# Mutating a minibinder against Mycoplasma GTPase Era

The target is the GTPase Era from Mycoplasma.

Target sequence: MKKSGIVVITGLASVGKSTLINKIAKNKVAIVSKYDQTTRNVIAHKISHDKVDYLLLDTPGFHKSFNKLSLFLNSEIKQAYKHAHACILIVDSSKKPNEEFSNLLKIMKSYEIDNLIVIYSKIDLIKNEDNINIADRLINESFIVIKTIKSNLIVDDINDIIDEGLEQLLVDDYEIPESELDENEKDNFEIREIIREKVLENTFQEVPHSVAVILESKSYNQEKKMFNIDCAIVTERESQKKIIIGKGGSMIKKIGIQARKELLSIYDCKINLKLFVKVEKEWRNDDYLIKSLGHKKWVL

Starting binder: SKEEKLEKLADQLIQFTEVVIQAVEEITEEFKEKIKNAKGEEEKKKLIKDYIENMELLVRIYSNFLKKIKRELEAV

Here is the predicted structure of the unmutated complex.
Amino acid sequence: MKKSGIVVITGLASVGKSTLINKIAKNKVAIVSKYDQTTRNVIAHKISHDKVDYLLLDTPGFHKSFNKLSLFLNSEIKQAYKHAHACILIVDSSKKPNEEFSNLLKIMKSYEIDNLIVIYSKIDLIKNEDNINIADRLINESFIVIKTIKSNLIVDDINDIIDEGLEQLLVDDYEIPESELDENEKDNFEIREIIREKVLENTFQEVPHSVAVILESKSYNQEKKMFNIDCAIVTERESQKKIIIGKGGSMIKKIGIQARKELLSIYDCKINLKLFVKVEKEWRNDDYLIKSLGHKKWVL
Amino acid sequence: SKEEKLEKLADQLIQFTEVVIQAVEEITEEFKEKIKNAKGEEEKKKLIKDYIENMELLVRIYSNFLKKIKRELEAV
Repeated sequence: MKKSGIVVITGLASVGKSTLINKIAKNKVAIVSKYDQTTRNVIAHKISHDKVDYLLLDTPGFHKSFNKLSLFLNSEIKQAYKHAHACILIVDSSKKPNEEFSNLLKIMKSYEIDNLIVIYSKIDLIKNEDNINIADRLINESFIVIKTIKSNLIVDDINDIIDEGLEQLLVDDYEIPESELDENEKDNFEIREIIREKVLENTFQEVPHSVAVILESKSYNQEKKMFNIDCAIVTERESQKKIIIGKGGSMIKKIGIQARKELLSIYDCKINLKLFVKVEKEWRNDDYLIKSLGHKKWVL
Repeated sequence: SKEEKLEKLADQLIQFTEVVIQAVEEITEEFKEKIKNAKGEEEKKKLIKDYIENMELLVRIYSNFLKKIKRELEAV
């Protein structure tokens, strides 16, 4: 019987977490972006490899904001750690450990994380080997490290090494839950995240992370073989709306073209994508809007 | 290439600057109309506060953008 269980993956922003998830899942389920922190939900991936079966929980990084959205996301992080059989910590080896890294370790310890698989990413960019030694010392002071991996995640395939570490931590009899999202909910999530990513890319990450996407309607026209998708881009202020729309609608048109192109690569049909921008002050503190963005509490 | 990266940075600088200028112009024109038609001291105070907050946000956004472009230019 394969070893099975729940695995949490964590790390500071931009350590290569999305790149690793994509390689582990052997498809592009997670959105990989050249911009920092595109993930806003706990995303679950069901992983079936030769020796291990597990549910991989991709948790957002620690949020310093104290608004309702940040509190909700921190609650999901706590639940994910509480039920996890294993934790993968990714560390950017090109950077010196800082206060933010030390705070992450304290948070992990407060959630009773004991056993780790540690991945030192970006080894091709190391300028000072002391960075790894310092991080390794800090980690080993508080945690039991089962496996340490040094990798350039872009080119290396480390799945077998990760699976060897997971085999030591996972259990024989864990029944992995069936998908927390049905196919329709997974599609809705992917559509929203694609649009959100194009907004951030075209505004150079300078529109704050208070931008959200609501899927207003989705329908399929059998006669035209066309997927009709209506989405609202939600901002907190009029100035953000003006930036996203751009002169004569030029920016939102560009966003729509890029989003439709990516949707066409996923769906085998025509796409009619309609985008519009709404201003909703303090939506991050609105419980109804937070739930409508697909932020669900995990029940493990 | 180095030259291609510089042309991309210039295009980004021009494009986003034009977007910010347009946003300033549109918000200001809307403010002119709203303040002209405002009834009472309380409505005027609210409009002025909203205008200031939007302008503060635009300045912050543009300043952060310029800092990002400056860092990318230094890396070329």

Every structure and binding outcome here is a computer prediction, and none has been measured in the lab.

## 1. V19I/N54E

The starting binder is our first reference. Its Val19, on helix 1, rests against target Ile243, while its Asn54, on helix 2, hydrogen-bonds to target Ser239. After V19I/N54E, how well is it predicted to bind?

Result: Probably better than before, and this design becomes the reference. Ile19 adds a contact with target Met251. Glu54 lies against target Arg237 and hydrogen-bonds to the backbone of Glu238 and Ser239, as well as the serine side chain. A carboxylate suits the exposed backbone NH groups at the start of a helix, though either mutation could account for the gain.

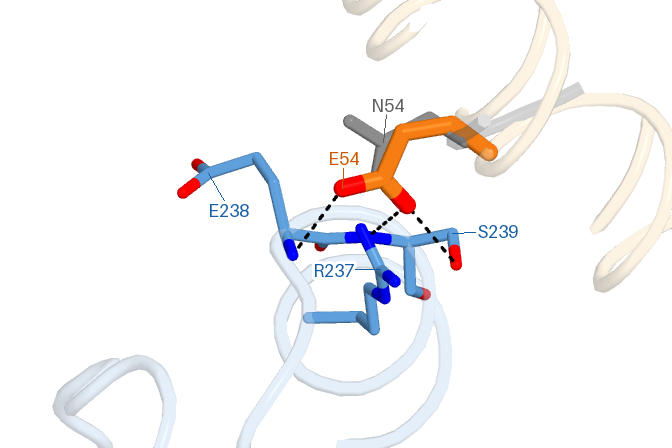
N54E, with the old side chain in gray, the new one in orange, and target Arg237, Glu238 and Ser239 in blue. Here and below, any dashes link polar atoms that lie close in one sampled model; only those that persist from model to model count as bonds in the text.

## 2. D50W

Binder Asp50, on helix 2, forms a salt bridge with target Lys281. Does D50W weaken predicted binding?

Result: No, computed binding is about the same, and the reference stays. Trp50 trades the salt bridge for contact with target Glu238, while target Arg237 switches its salt bridge from binder Glu53 to Glu54. These changes may roughly cancel.

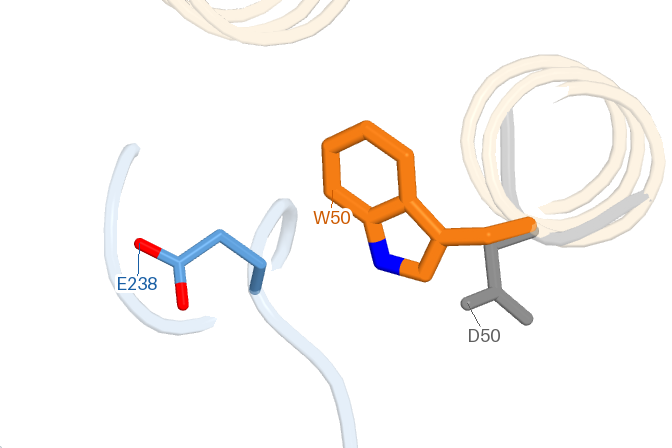
D50W beside target Glu238, with the old binder overlaid on the new pose.

## 3. A23Q/L58F

Binder Ala23, on helix 1, only grazes target Lys242, and Leu58, on helix 2, sits against target Ser239 and Ile243. How does A23Q/L58F look for binding?

Result: Very poor; predicted binding deteriorates sharply, and the pair is dropped. The binder can no longer be placed reliably. Both side chains grow, so crowding against the target helix is plausible, but neither can be blamed alone.

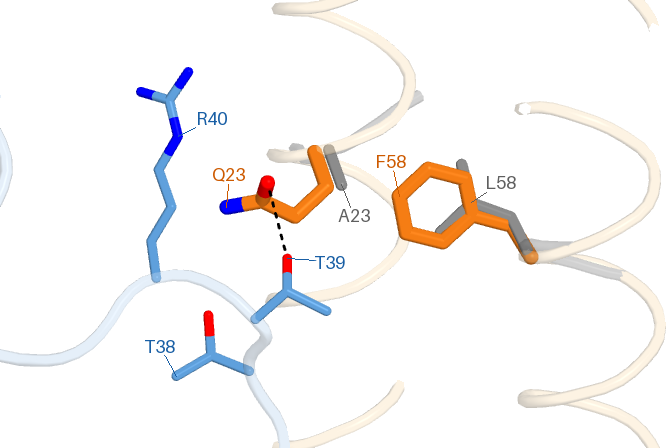
A23Q/L58F with target Thr38, Thr39 and Arg40, the old binder overlaid on the new pose.

## 4. E54K

Binder Glu54 accepts hydrogen bonds from target Glu238 and Ser239. After E54K reverses its charge, how well is the binder expected to bind?

Result: Probably far less well, so Glu54 stays. No dependable binding arrangement emerges. Lysine's side chain cannot accept those hydrogen bonds, and its positive charge would likely be unwelcome beside target Arg237.

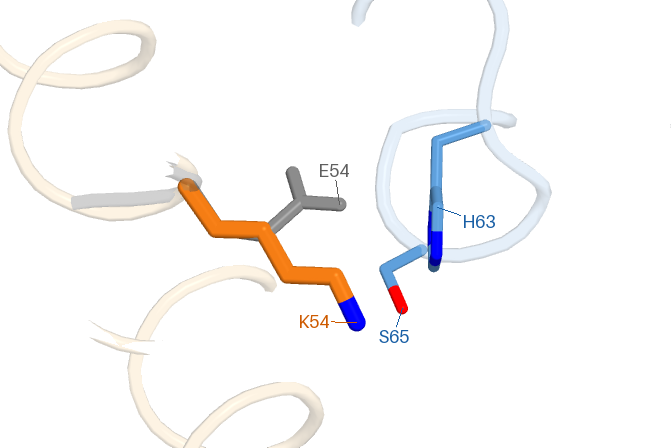
E54K with target His63 and Ser65, the old binder overlaid on the new pose.

## 5. F16I/Q22D

On the binder's first helix, Phe16 touches target Thr203, Phe204 and Ile243, and Gln22 meets target Lys247. Does F16I/Q22D make for a weaker predicted binder?

Result: Yes, it is predicted to be weaker, and the reference stands. Ile16 reaches only target Phe204, which also loses contact with binder Gln12. Asp22 still meets target Lys247. Losing the broad aromatic ring looks the likelier cause, although the mutations are not tested separately.

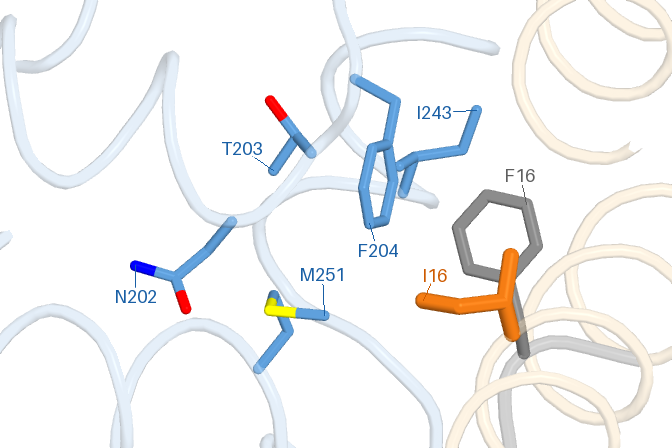
F16I among target Asn202, Thr203, Phe204, Ile243 and Met251.

## 6. E54F/F65K

On the binder's second helix, Glu54 hydrogen-bonds to target Glu238 and Ser239, while Phe65 leans on target Phe204. How does E54F/F65K look for binding?

Result: Poor, with a large predicted loss, and neither mutation is kept. The binder's position is too uncertain to read contacts from. Removing a hydrogen-bond acceptor and putting a charge at a hydrophobic contact could each be damaging.

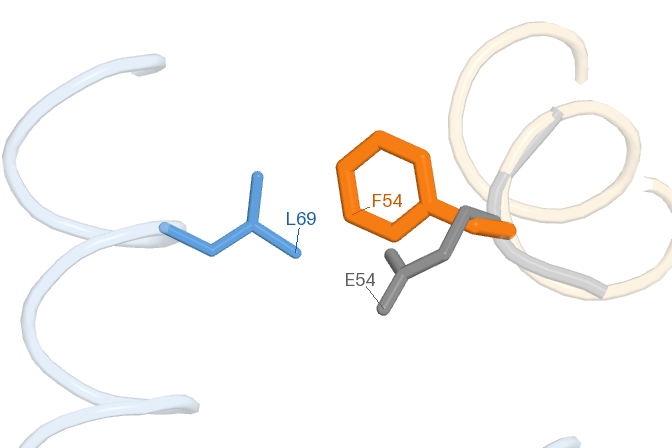
E54F with target Leu69, the old binder overlaid on the new pose.

## 7. E30D

Binder Glu30, on helix 1, forms a salt bridge with target Lys242 but also lies near the negatively charged target Glu238. After E30D, how well is the binder predicted to bind?

Result: Probably about as well as before, so the reference keeps Glu30. The shorter Asp30 makes no consistent contact with the target. Giving up an attraction and a repulsion together may leave little net change.

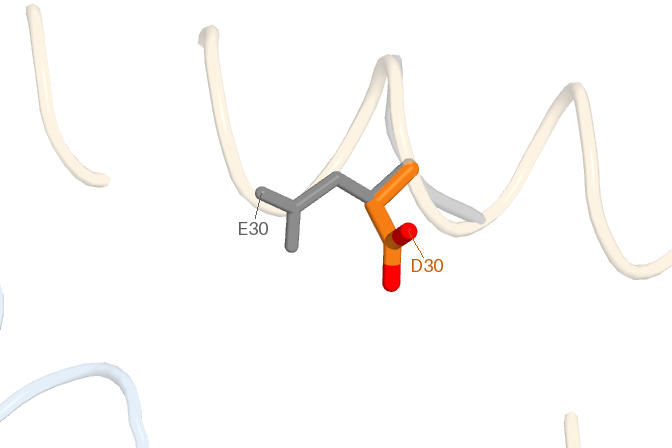
E30D with the old binder overlaid on the new pose and no target residue near enough to draw.

## 8. I27L/E54L

Binder Ile27, on helix 1, nestles against target Ser239 and Lys242, and binder Glu54 hydrogen-bonds to that same serine. Does I27L/E54L weaken predicted binding?

Result: Yes, modelled binding is much weaker, and the reference is unchanged. The design finds no convincing place on the target. Leucine at 54 cannot supply glutamate's hydrogen bonds, which is a likely cause, though altered branching at 27 may contribute.

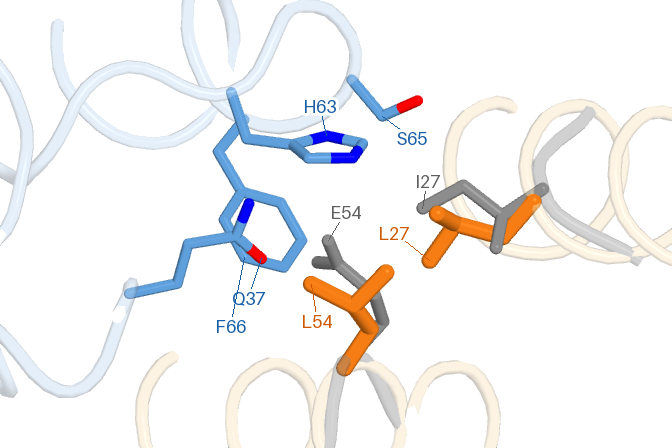
I27L/E54L with target Gln37, His63, Ser65 and Phe66, the old binder overlaid on the new pose.

## 9. E54A

Binder Glu54 spans target Arg237, Glu238 and Ser239. How does E54A, which trims it to a methyl group, look for binding?

Result: Poor; predicted binding deteriorates, and Glu54 is retained. Ala54 only brushes target Ser239, the hydrogen bonds disappear, and binder Ile61 loses touch with target Ile243. This single mutation suggests that the glutamate itself contributes. Alanine may cost less than lysine because it brings neither bulk nor a positive charge.

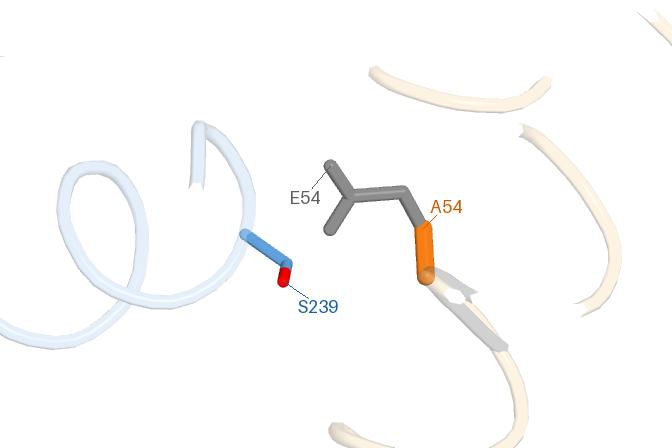
E54A beside target Ser239, with the old binder overlaid on the new pose.

## 10. N64K

Binder Asn64, on helix 2, scarcely reaches target Glu206. After N64K, how well is the binder expected to bind?

Result: Probably better, and this design is the new reference. Lys64 lies against target Glu206. Elsewhere, binder Phe16 gains target Met251, while binder Gln12 and Ile61 lose target Phe204 and Ile243, respectively. Lysine's longer reach toward the target loop may help, as might its charge, although no salt bridge is seen.

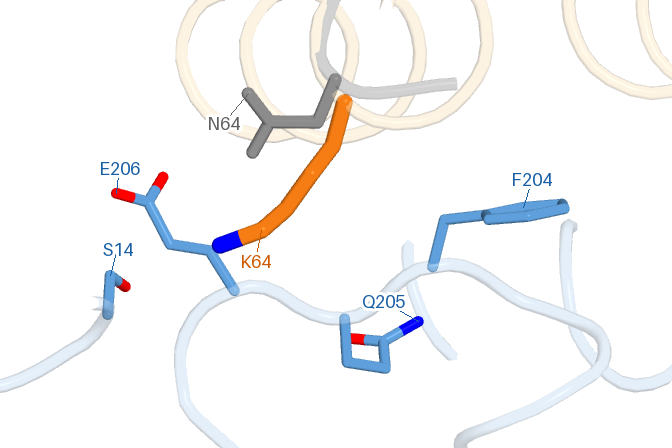
N64K with target Ser14, Phe204, Gln205 and Glu206, the old binder overlaid on the new pose.

## 11. K64M

Binder Lys64 touches target Glu206, and methionine offers a similar length without the charge. Does K64M make the predicted binding weaker?

Result: No, computed binding is essentially unchanged, and Lys64 stays. Met64 makes only glancing contact with target Phe204 and Glu206. A positive charge therefore seems unnecessary here. Length may matter more, though such light contacts do not fully explain how methionine keeps pace.

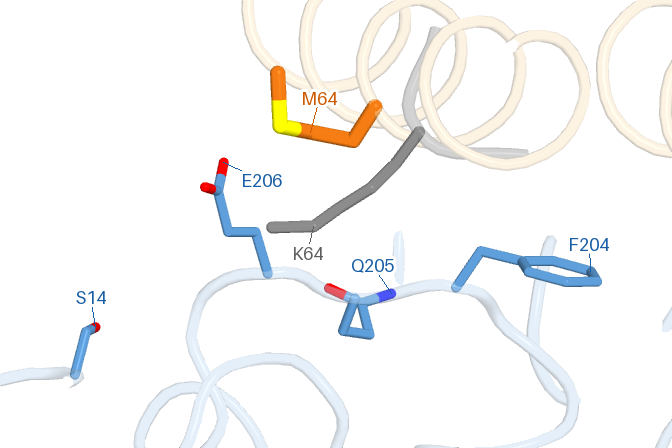
K64M with target Ser14, Phe204, Gln205 and Glu206.

## 12. Q15F/K68Y

Binder Gln15, on helix 1, has no lasting contact with the target, while Lys68, on helix 2, rests on target Phe204. How does Q15F/K68Y look for binding?

Result: Promising: predicted binding improves, and both mutations join the reference. Phe15 settles against target Ser250, Met251 and Lys254, and Tyr68 keeps the contact with target Phe204. The gain could come from the newly covered surface, from pairing two aromatic rings, or from both.

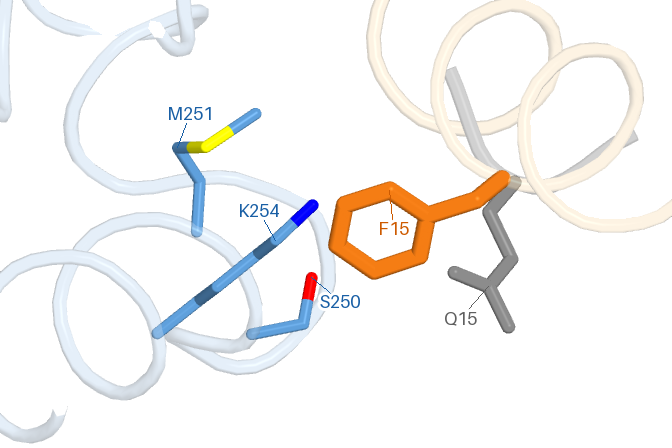
Q15F with target Ser250, Met251 and Lys254.

## 13. R60H/F65V

On the binder's second helix, Arg60 forms a salt bridge with target Glu206, and Phe65 touches target Phe204. After R60H/F65V, how well is the binder predicted to bind?

Result: Probably less well, so the reference holds. His60 makes no stable target contact. Val65 still touches target Phe204, but binder Ile61 and Lys64 shift from that ring to target Ile243 and Glu206, respectively. The missing salt bridge and the smaller hydrophobic side chain may both contribute.

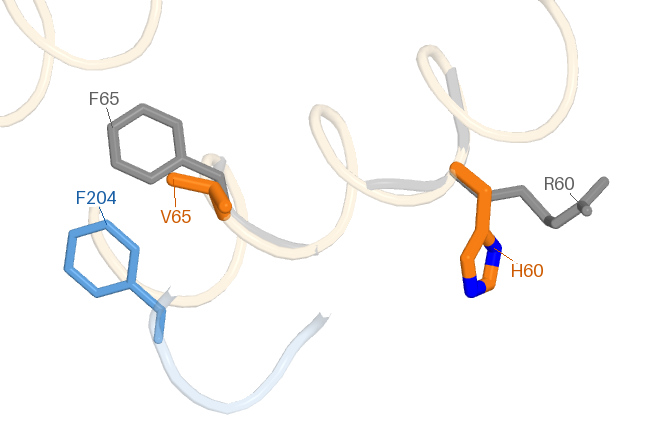
R60H/F65V with target Phe204, the old binder overlaid on the new pose.

## 14. E53D

Binder Glu53, on helix 2, lies along target Arg237 and forms a salt bridge with it. Does E53D weaken predicted binding?

Result: No, modelled binding is about the same, and the reference keeps Glu53. Asp53 loses the packing but preserves the salt bridge, which suggests that length matters little here as long as the charges pair.

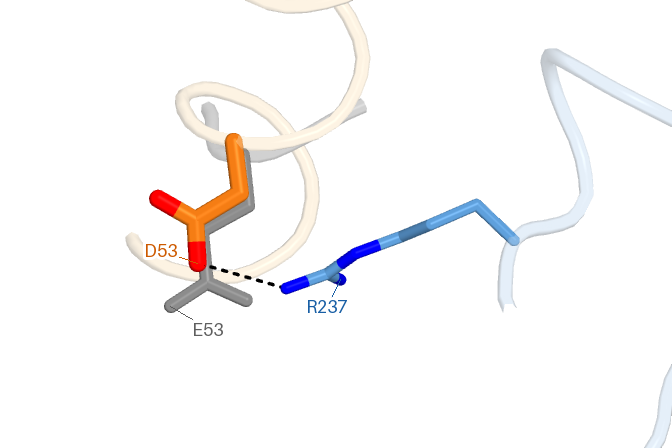
E53D beside target Arg237.

## What Era wants from a binder

The best design overall is design 12, which carries Q15F/V19I/N54E/N64K/K68Y and is predicted to bind far better than the start.

Final binder: SKEEKLEKLADQLIFFTEIVIQAVEEITEEFKEKIKNAKGEEEKKKLIKDYIEEMELLVRIYSKFLKYIKRELEAV

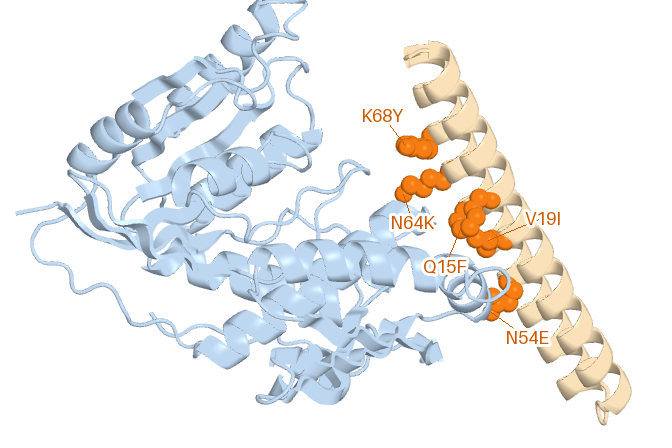
The final complex, with the target in pale blue, the binder in pale orange and side chains that differ from the start as orange spheres.

The predictions favor broad hydrophobic coverage of target Phe204, Ile243 and Met251. Binder Phe16 touches all three, supported by Phe15, Ile19, Leu58, Phe65 and Tyr68. These positions are only mutated in pairs, so their individual contributions remain uncertain.

The clearest polar preference is glutamate at binder position 54, hydrogen-bonded to the backbone of target Glu238 and Ser239. At binder position 64, a long side chain, lysine or methionine, is favored over asparagine. Binder Arg60 pairs with target Glu206 and may be worth keeping, while the acidic positions 30, 50 and 53 each tolerate the one substitution tried.

The predictions argue against lysine or alanine at binder position 54, and both designs with a large hydrophobic residue there fare very badly. They also disfavor the paired mutations that shrink binder Phe16 or Phe65, and enlarging binder Ala23 and Leu58 together, where space appears to be tight.